Interviewer: What is the target?

Designer: A bacterial protein from the group of lactoylglutathione lyase and related lyases.

Interviewer: The binder is a nanobody, and both chains are numbered sequentially, without antibody numbering.

Target: MGIKRLDNVAIVVESLDEAVGFFEKLGMSLDGRTMVQGDFADRTVGLSGIRSEIAVLKTPDGHSRVELTQYLQPEPIATAPSAPNQIGMHRLMFAVDDIEETIEHIGAEPLDGIANYEDTYRLCYLRGPSGIIVALAQEL

Starting nanobody: QVQLQESGGGLVQAGGSLRLSCAVSGISVSIAYMYWYRQAPGKQRELVAIIDPDGETNYADSAKGRFTISRDNTKNTVYLQMDNLKPEDTAVYYCNAFFRSRFYWGQGTQVTVSS

Modelled complex:
């Protein structure tokens, strides 16, 4: 009984290509992408007539997966960029070897700066695809 | 462990027919989304046909009316019947499954349509 693993986290995004690009630059690898539609898909999500494209990415160690979904039908519901104090899903956090190198590589900008905690680790929040927050953690 | 093996590719003259098969092990074809994709030299891989878990089918515009995706749940096999083949159908054809946020691919089978 019980949970075996956190299998994946799913994010609805405005642009699948942009979101895939962001996570690939972050260091994830694309497992695949495909169209999802039909009555089975409708029953799964509780909507009618869905057409979506999905992409699945995985971390280098193969233990974590992110599923990205772009809705083509019905029209996706637009949202404002997530604020750090917004109720709901807060952010995804990834461990990295070097925060500055990662930021430069992906071309992302921190929400503010890089925080140091007693010379033991560093943290940085970034604006991610479709307004989500992506966080980086570097253990020193 | 999920495995997909395509077969049935080959050389055929324009106007002819081929039937591709995708033998699947490790999952039931009745609970996954099953796909045929193709990739011609120098081009991006493109979707050809879908059969969903309920057996509902969908086709790319280039395949409509000429290609038929089907499955045999007892043999755990997916098929692509290709009729009225054209030289532009020349490509490597891939079987693909999507199940529980995981993609599984076959190795591909070459289809060559001569004029």

Where is the site?

Designer: Along the target strand from D31 to V36 and the following loop and helix, out to R43, with target I54, V56, R65, E67 and D7 nearby. All structures and binding outcomes here are computed, not measured.

Interviewer: The first trial is Y35M, in CDR1. The tyrosine rests on target T34 and hydrogen-bonds to the backbone of target M35. Would ordering it give me a better binder?

Designer: No, a predicted equivalent. Methionine keeps the T34 contact but loses the hydrogen bond. Neighboring binder residues lose some contacts and gain others, perhaps evening things out. The starting design remains the running best.

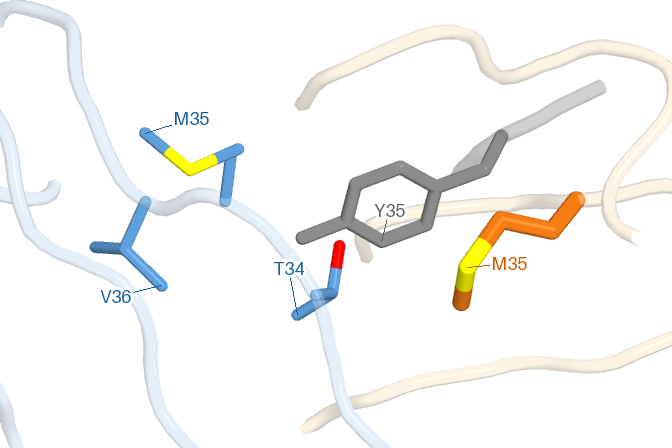
Y35M beside target T34, M35 and V36, with the old side chain gray, the new one orange and target residues blue. Each close-up shows one of several predicted models, with close polar atoms joined by dashes; only those that persist from model to model count as bonds in the text.

Interviewer: In CDR3, F103 lies across target G32, R33, T34, I54 and V56. Is binding gained or reduced with F103K?

Designer: Greatly reduced, in the prediction, with no reliable placement on the target. Lysine probably puts a charge where the patch favors a nonpolar group.

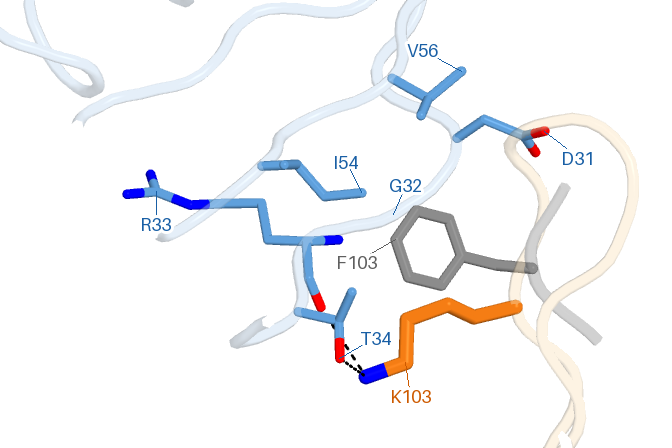
F103K with target D31 to T34, I54 and V56.

Interviewer: Next come P53G, F98I and F103N together. P53, in CDR2, touches target F40; F98 touches target T34 and I54; F103 covers that same patch. Is binding preserved?

Designer: No, predicted binding falls sharply, and no dependable complex emerges. All three mutations trim nonpolar surface, a plausible cause, but their effects can't be separated.

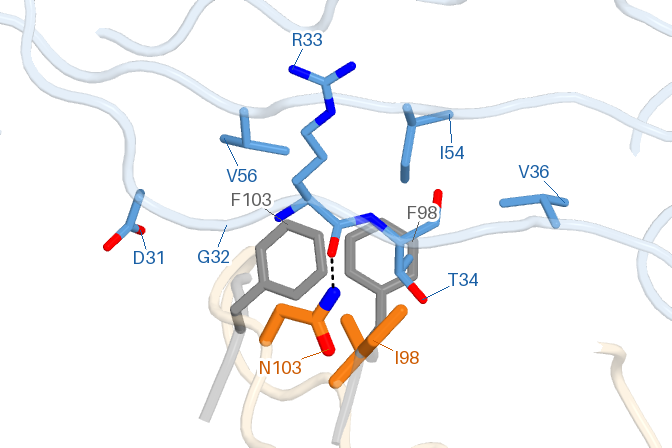
F103N and F98I near target G32 to T34, V36, I54 and V56.

Interviewer: P53W alone replaces the proline against target F40. Would it be worth keeping?

Designer: No, modelled binding declines, and the arrangement becomes uncertain. Tryptophan may be too bulky, or the loop may need proline's rigidity.

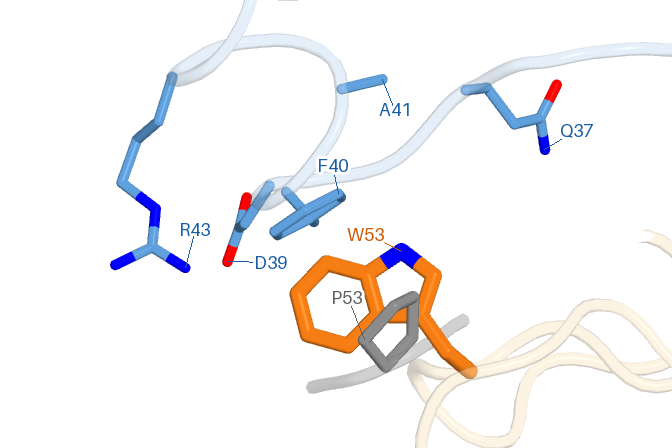
P53W near target Q37, D39, F40, A41 and R43.

Interviewer: Now E56Y, S101Q and R102K. Binder E56 sits near the like-charged target D39, and S101 hydrogen-bonds to target E67. R102 forms a salt bridge with target D7 but lies close to positive target R5 and R65. Would I regret ordering this?

Designer: Probably; predicted binding gets worse. Without a trustworthy pose, the contacts can't say which mutation is responsible.

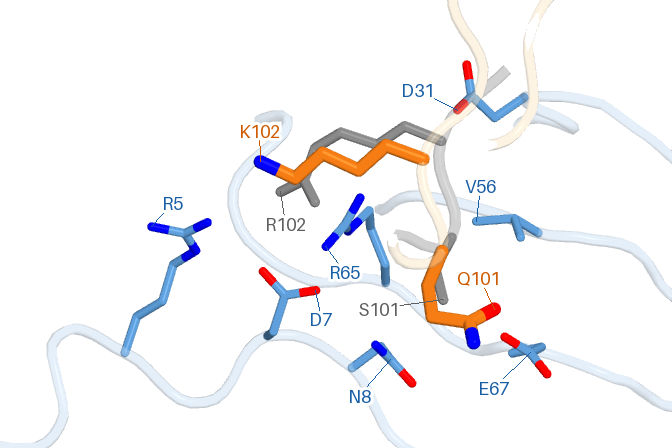
S101Q and R102K near target R5, D7, R65 and E67.

Interviewer: Another trial combines D54Y, S101P and R102H. Binder D54 forms a salt bridge with target R43, and the other two face target E67, D7 and R65 as before. Keep it or drop it?

Designer: Keep it; predicted binding improves, making this the running best. Y54 lies against target D39, F40 and R43, hydrogen-bonding to R43. P101 meets target R65, which H102 only grazes, and binder R100 gains a salt bridge with target E67. Broader contact and less charge repulsion may both help, though no single mutation can be credited.

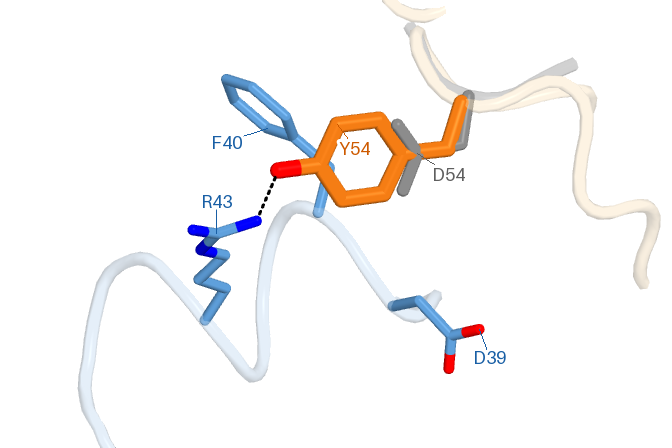
D54Y with target D39, F40 and R43.

Interviewer: H102K changes that histidine at the edge of target R65. Would it give me a better binder?

Designer: No, an equivalent one by prediction, so histidine stays. Lysine brings a like charge near R65, while binder Y35 gains a hydrogen bond to target T34 and F98 loses touch with target V36. Position 102 seems peripheral enough to tolerate it.

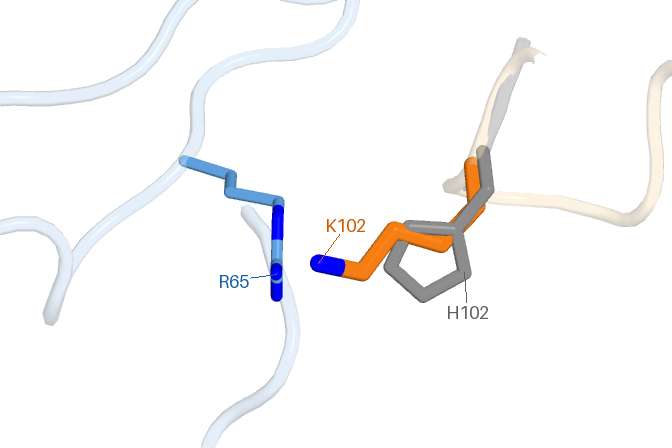
H102K beside target R65.

Interviewer: Consider Y35F, Y54D and F98V. Y35 holds target T34 and M35, Y54 covers target D39, F40 and R43, and F98 touches target T34, V36 and I54. Is binding gained or reduced?

Designer: Heavily reduced, as modelled, with no convincing complex. The variant removes a hydrogen-bonding hydroxyl and two aromatic rings, and any of those losses could matter.

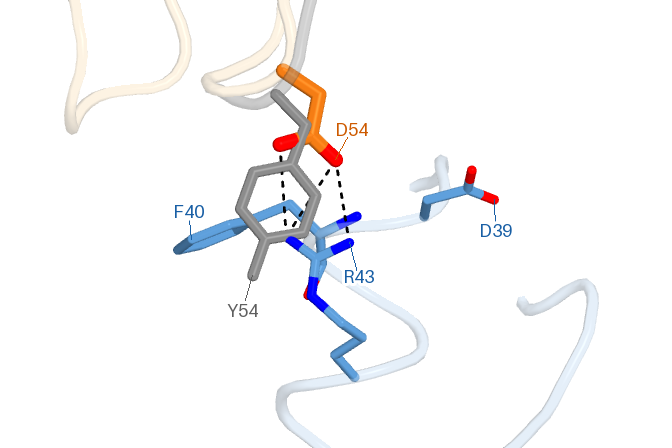
Y54D with target D39, F40 and R43.

Interviewer: F103Y adds a hydroxyl to the ring lying over target D31 to T34, I54 and V56. Is binding preserved?

Designer: No, predicted binding drops steeply, and the nanobody has no clear placement. The patch may offer neither room nor a hydrogen-bond partner for the hydroxyl.

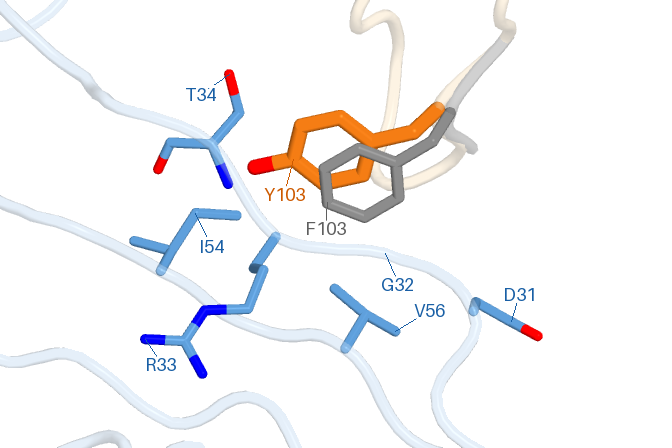
F103Y, laid onto the earlier design's pose, with target D31 to T34, I54 and V56.

Interviewer: Binder E56 touches target G38 and D39, hydrogen-bonding to the D39 backbone despite their like charges. Would E56V be worth keeping?

Designer: Yes, computed binding improves, and it joins the running best. Valine rests against D39, and binder D52 now reaches G38. Removing the repulsion probably outweighs losing the hydrogen bond.

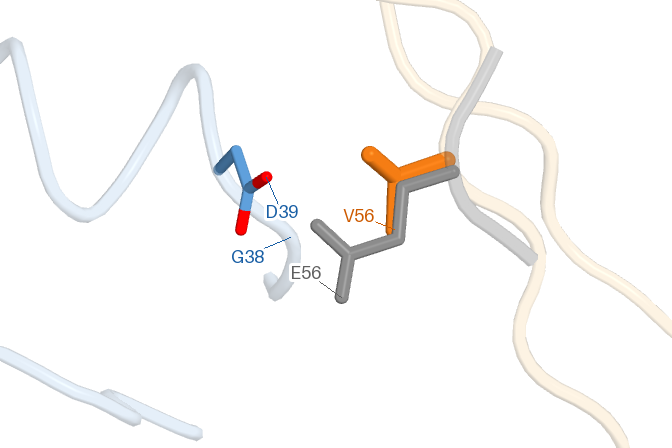
E56V beside target G38 and D39.

Interviewer: Then N58F, N96S and F103L. N58 hydrogen-bonds to target Q37, N96 just brushes target T34, and F103 covers target D31 to T34, I54 and V56. Would I regret these?

Designer: No, together they improve predicted binding and are carried forward. F58 lies on target Q37 and G38, S96 makes no lasting contact, and L103 keeps target G32, R33 and T34. Leucine evidently can serve at 103, perhaps because it stays nonpolar, but the gain belongs to the set.

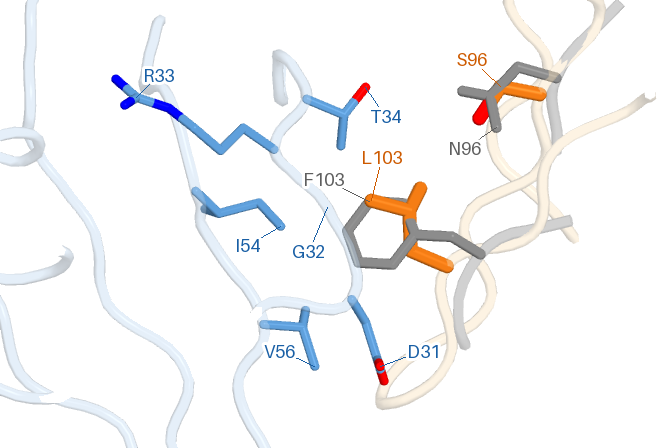
F103L and N96S near target D31 to T34, I54 and V56.

Interviewer: L103S replaces that leucine on target G32, R33 and T34. Keep or drop?

Designer: Drop it; predicted binding suffers badly, with no credible docked arrangement. Small, polar serine probably leaves the patch uncovered, which fits the poor showing of other polar residues here.

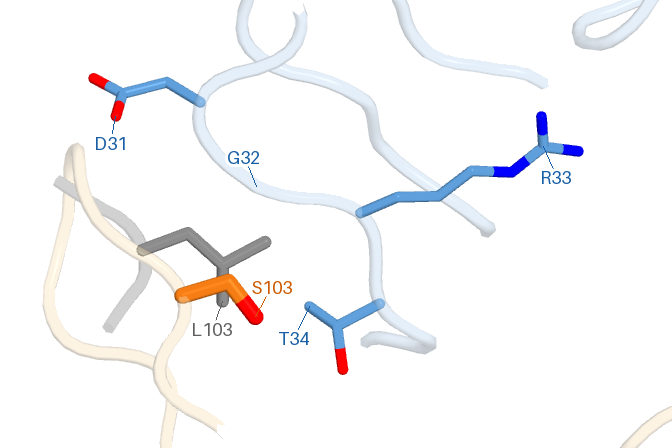
L103S with target D31, G32, R33 and T34.

Interviewer: Binder R100 lies against target E67 and forms a salt bridge with it. Would R100K give me a better binder?

Designer: No, a worse one, the prediction says. Lysine keeps the salt bridge but loses the close packing, so arginine's broad, flat end probably contributes beyond its charge.

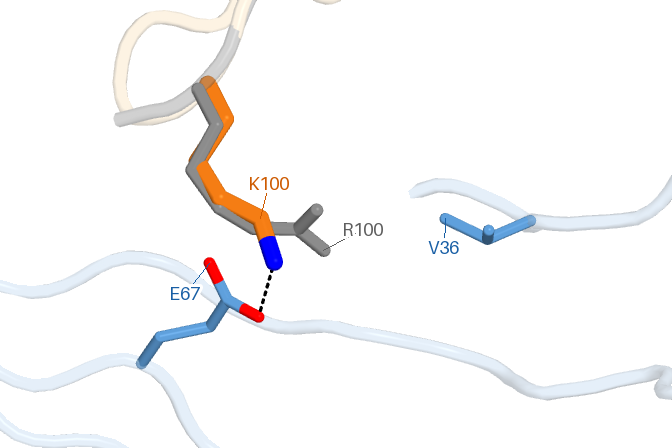
R100K near target V36 and E67.

Interviewer: F98 touches target T34, V36 and I54. Is binding gained or reduced with F98Y?

Designer: Reduced, as computed. Tyrosine keeps those contacts and adds a hydrogen bond to target E67, but binder R100 stops packing against E67. The hydroxyl may intrude on a more useful interaction.

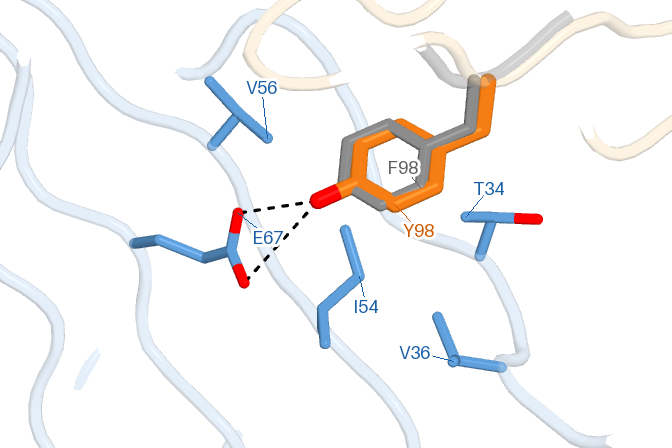
F98Y with target T34, V36, I54, V56 and E67.

Interviewer: Now Y33N, Y54E and F58E. Y33, in CDR1, touches target V36, F40 and A41 and hydrogen-bonds to the A41 backbone. Y54 covers target D39, F40 and R43, and F58 covers target Q37 and G38. Is binding preserved?

Designer: No, it's predicted to be far weaker, with no settled pose. Losing three rings and adding negative charge around target D39 could both hurt; the individual effects are unknown.

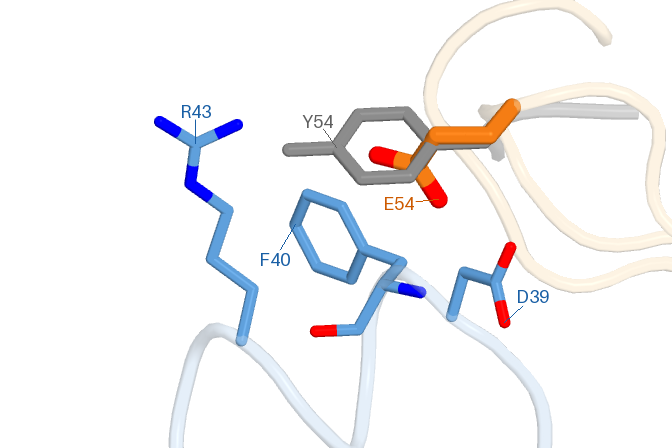
Y54E, laid onto the earlier design's pose, with target D39, F40 and R43.

Interviewer: What about Y33W, P53M and V56R? Y33 and P53 both touch target F40, and binder V56 touches target D39. Would they be worth keeping?

Designer: No, predicted binding declines severely, leaving the complex unresolved. Every replacement is larger, so crowding is plausible, even though arginine complements D39 in charge.

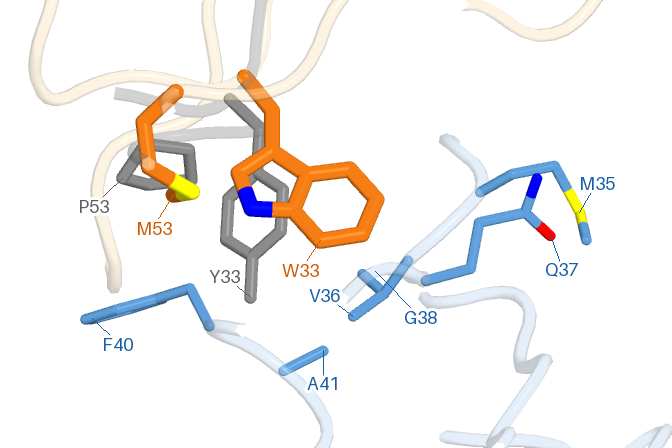
Y33W and P53M near target M35 to G38, F40 and A41.

Interviewer: F98L replaces the ring against target T34, V36 and I54. Would I regret ordering it?

Designer: No, it improves predicted binding and enters the running best. Leucine retains only I54, but binder L103 now reaches target V56, and framework W105 hydrogen-bonds to the backbone of target D31. A smaller nonpolar side chain may let its neighbors settle closer.

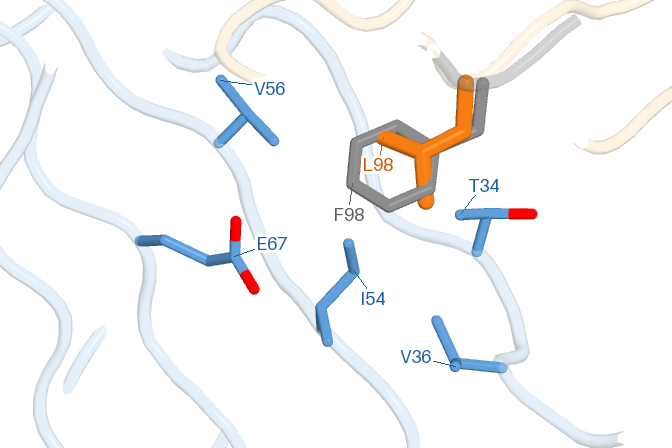
F98L with target T34, V36, I54, V56 and E67.

Interviewer: Binder P101 rests against target D7, N8 and R65. Would you keep P101K or drop it?

Designer: Drop it; modelled binding suffers. Lysine forms a salt bridge with target E67, while binder R100 loses both its bridge and its packing there. The lysine seems to displace an existing partner while giving up proline's contacts.

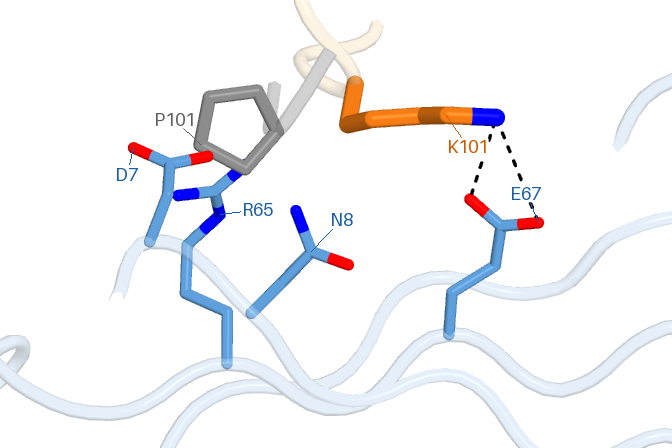
P101K with target D7, N8, R65 and E67.

Interviewer: Which design is best overall?

Designer: The one carrying D54Y, E56V, N58F, N96S, F98L, S101P, R102H and F103L. It is predicted to bind far better than the start, with moderate confidence in the interface.

Final nanobody: QVQLQESGGGLVQAGGSLRLSCAVSGISVSIAYMYWYRQAPGKQRELVAIIDPYGVTFYADSAKGRFTISRDNTKNTVYLQMDNLKPEDTAVYYCSALFRPHLYWGQGTQVTVSS

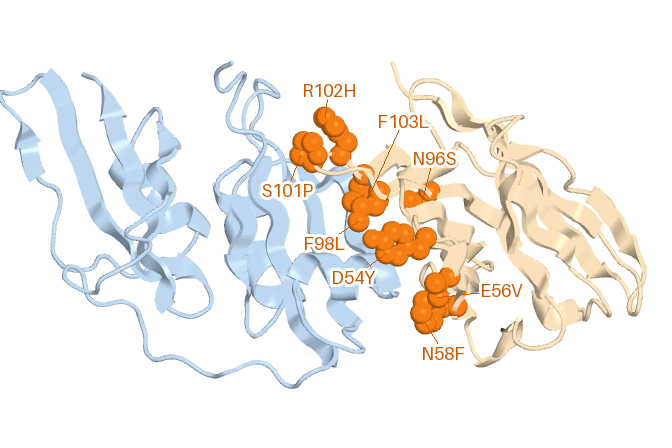
The whole final complex, with the target pale blue, the binder pale orange and side chains that differ from the start as orange spheres.

Interviewer: What does this target want from a binder?

Designer: The predictions favor nonpolar side chains in CDR3 against the target's strands: leucine or phenylalanine at 103, and leucine over phenylalanine at 98. They favor arginine at 100 for target E67 and proline at 101 beside target D7, N8 and R65, while 102 is more forgiving.

Along target Q37 to R43, the favored design has proline at 53, aromatic rings at 54 and 58, and neutral valine at 56, though those rings arrived alongside other mutations. Binder Y33, Y35 and Y37 add packing and hydrogen bonds to the target backbone, with methionine tolerated at 35.

The predictions argue against polar or charged groups at 103, a hydroxyl at 98, tryptophan at 53, an acid at 56 next to target D39, and anything that disturbs R100's hold on target E67.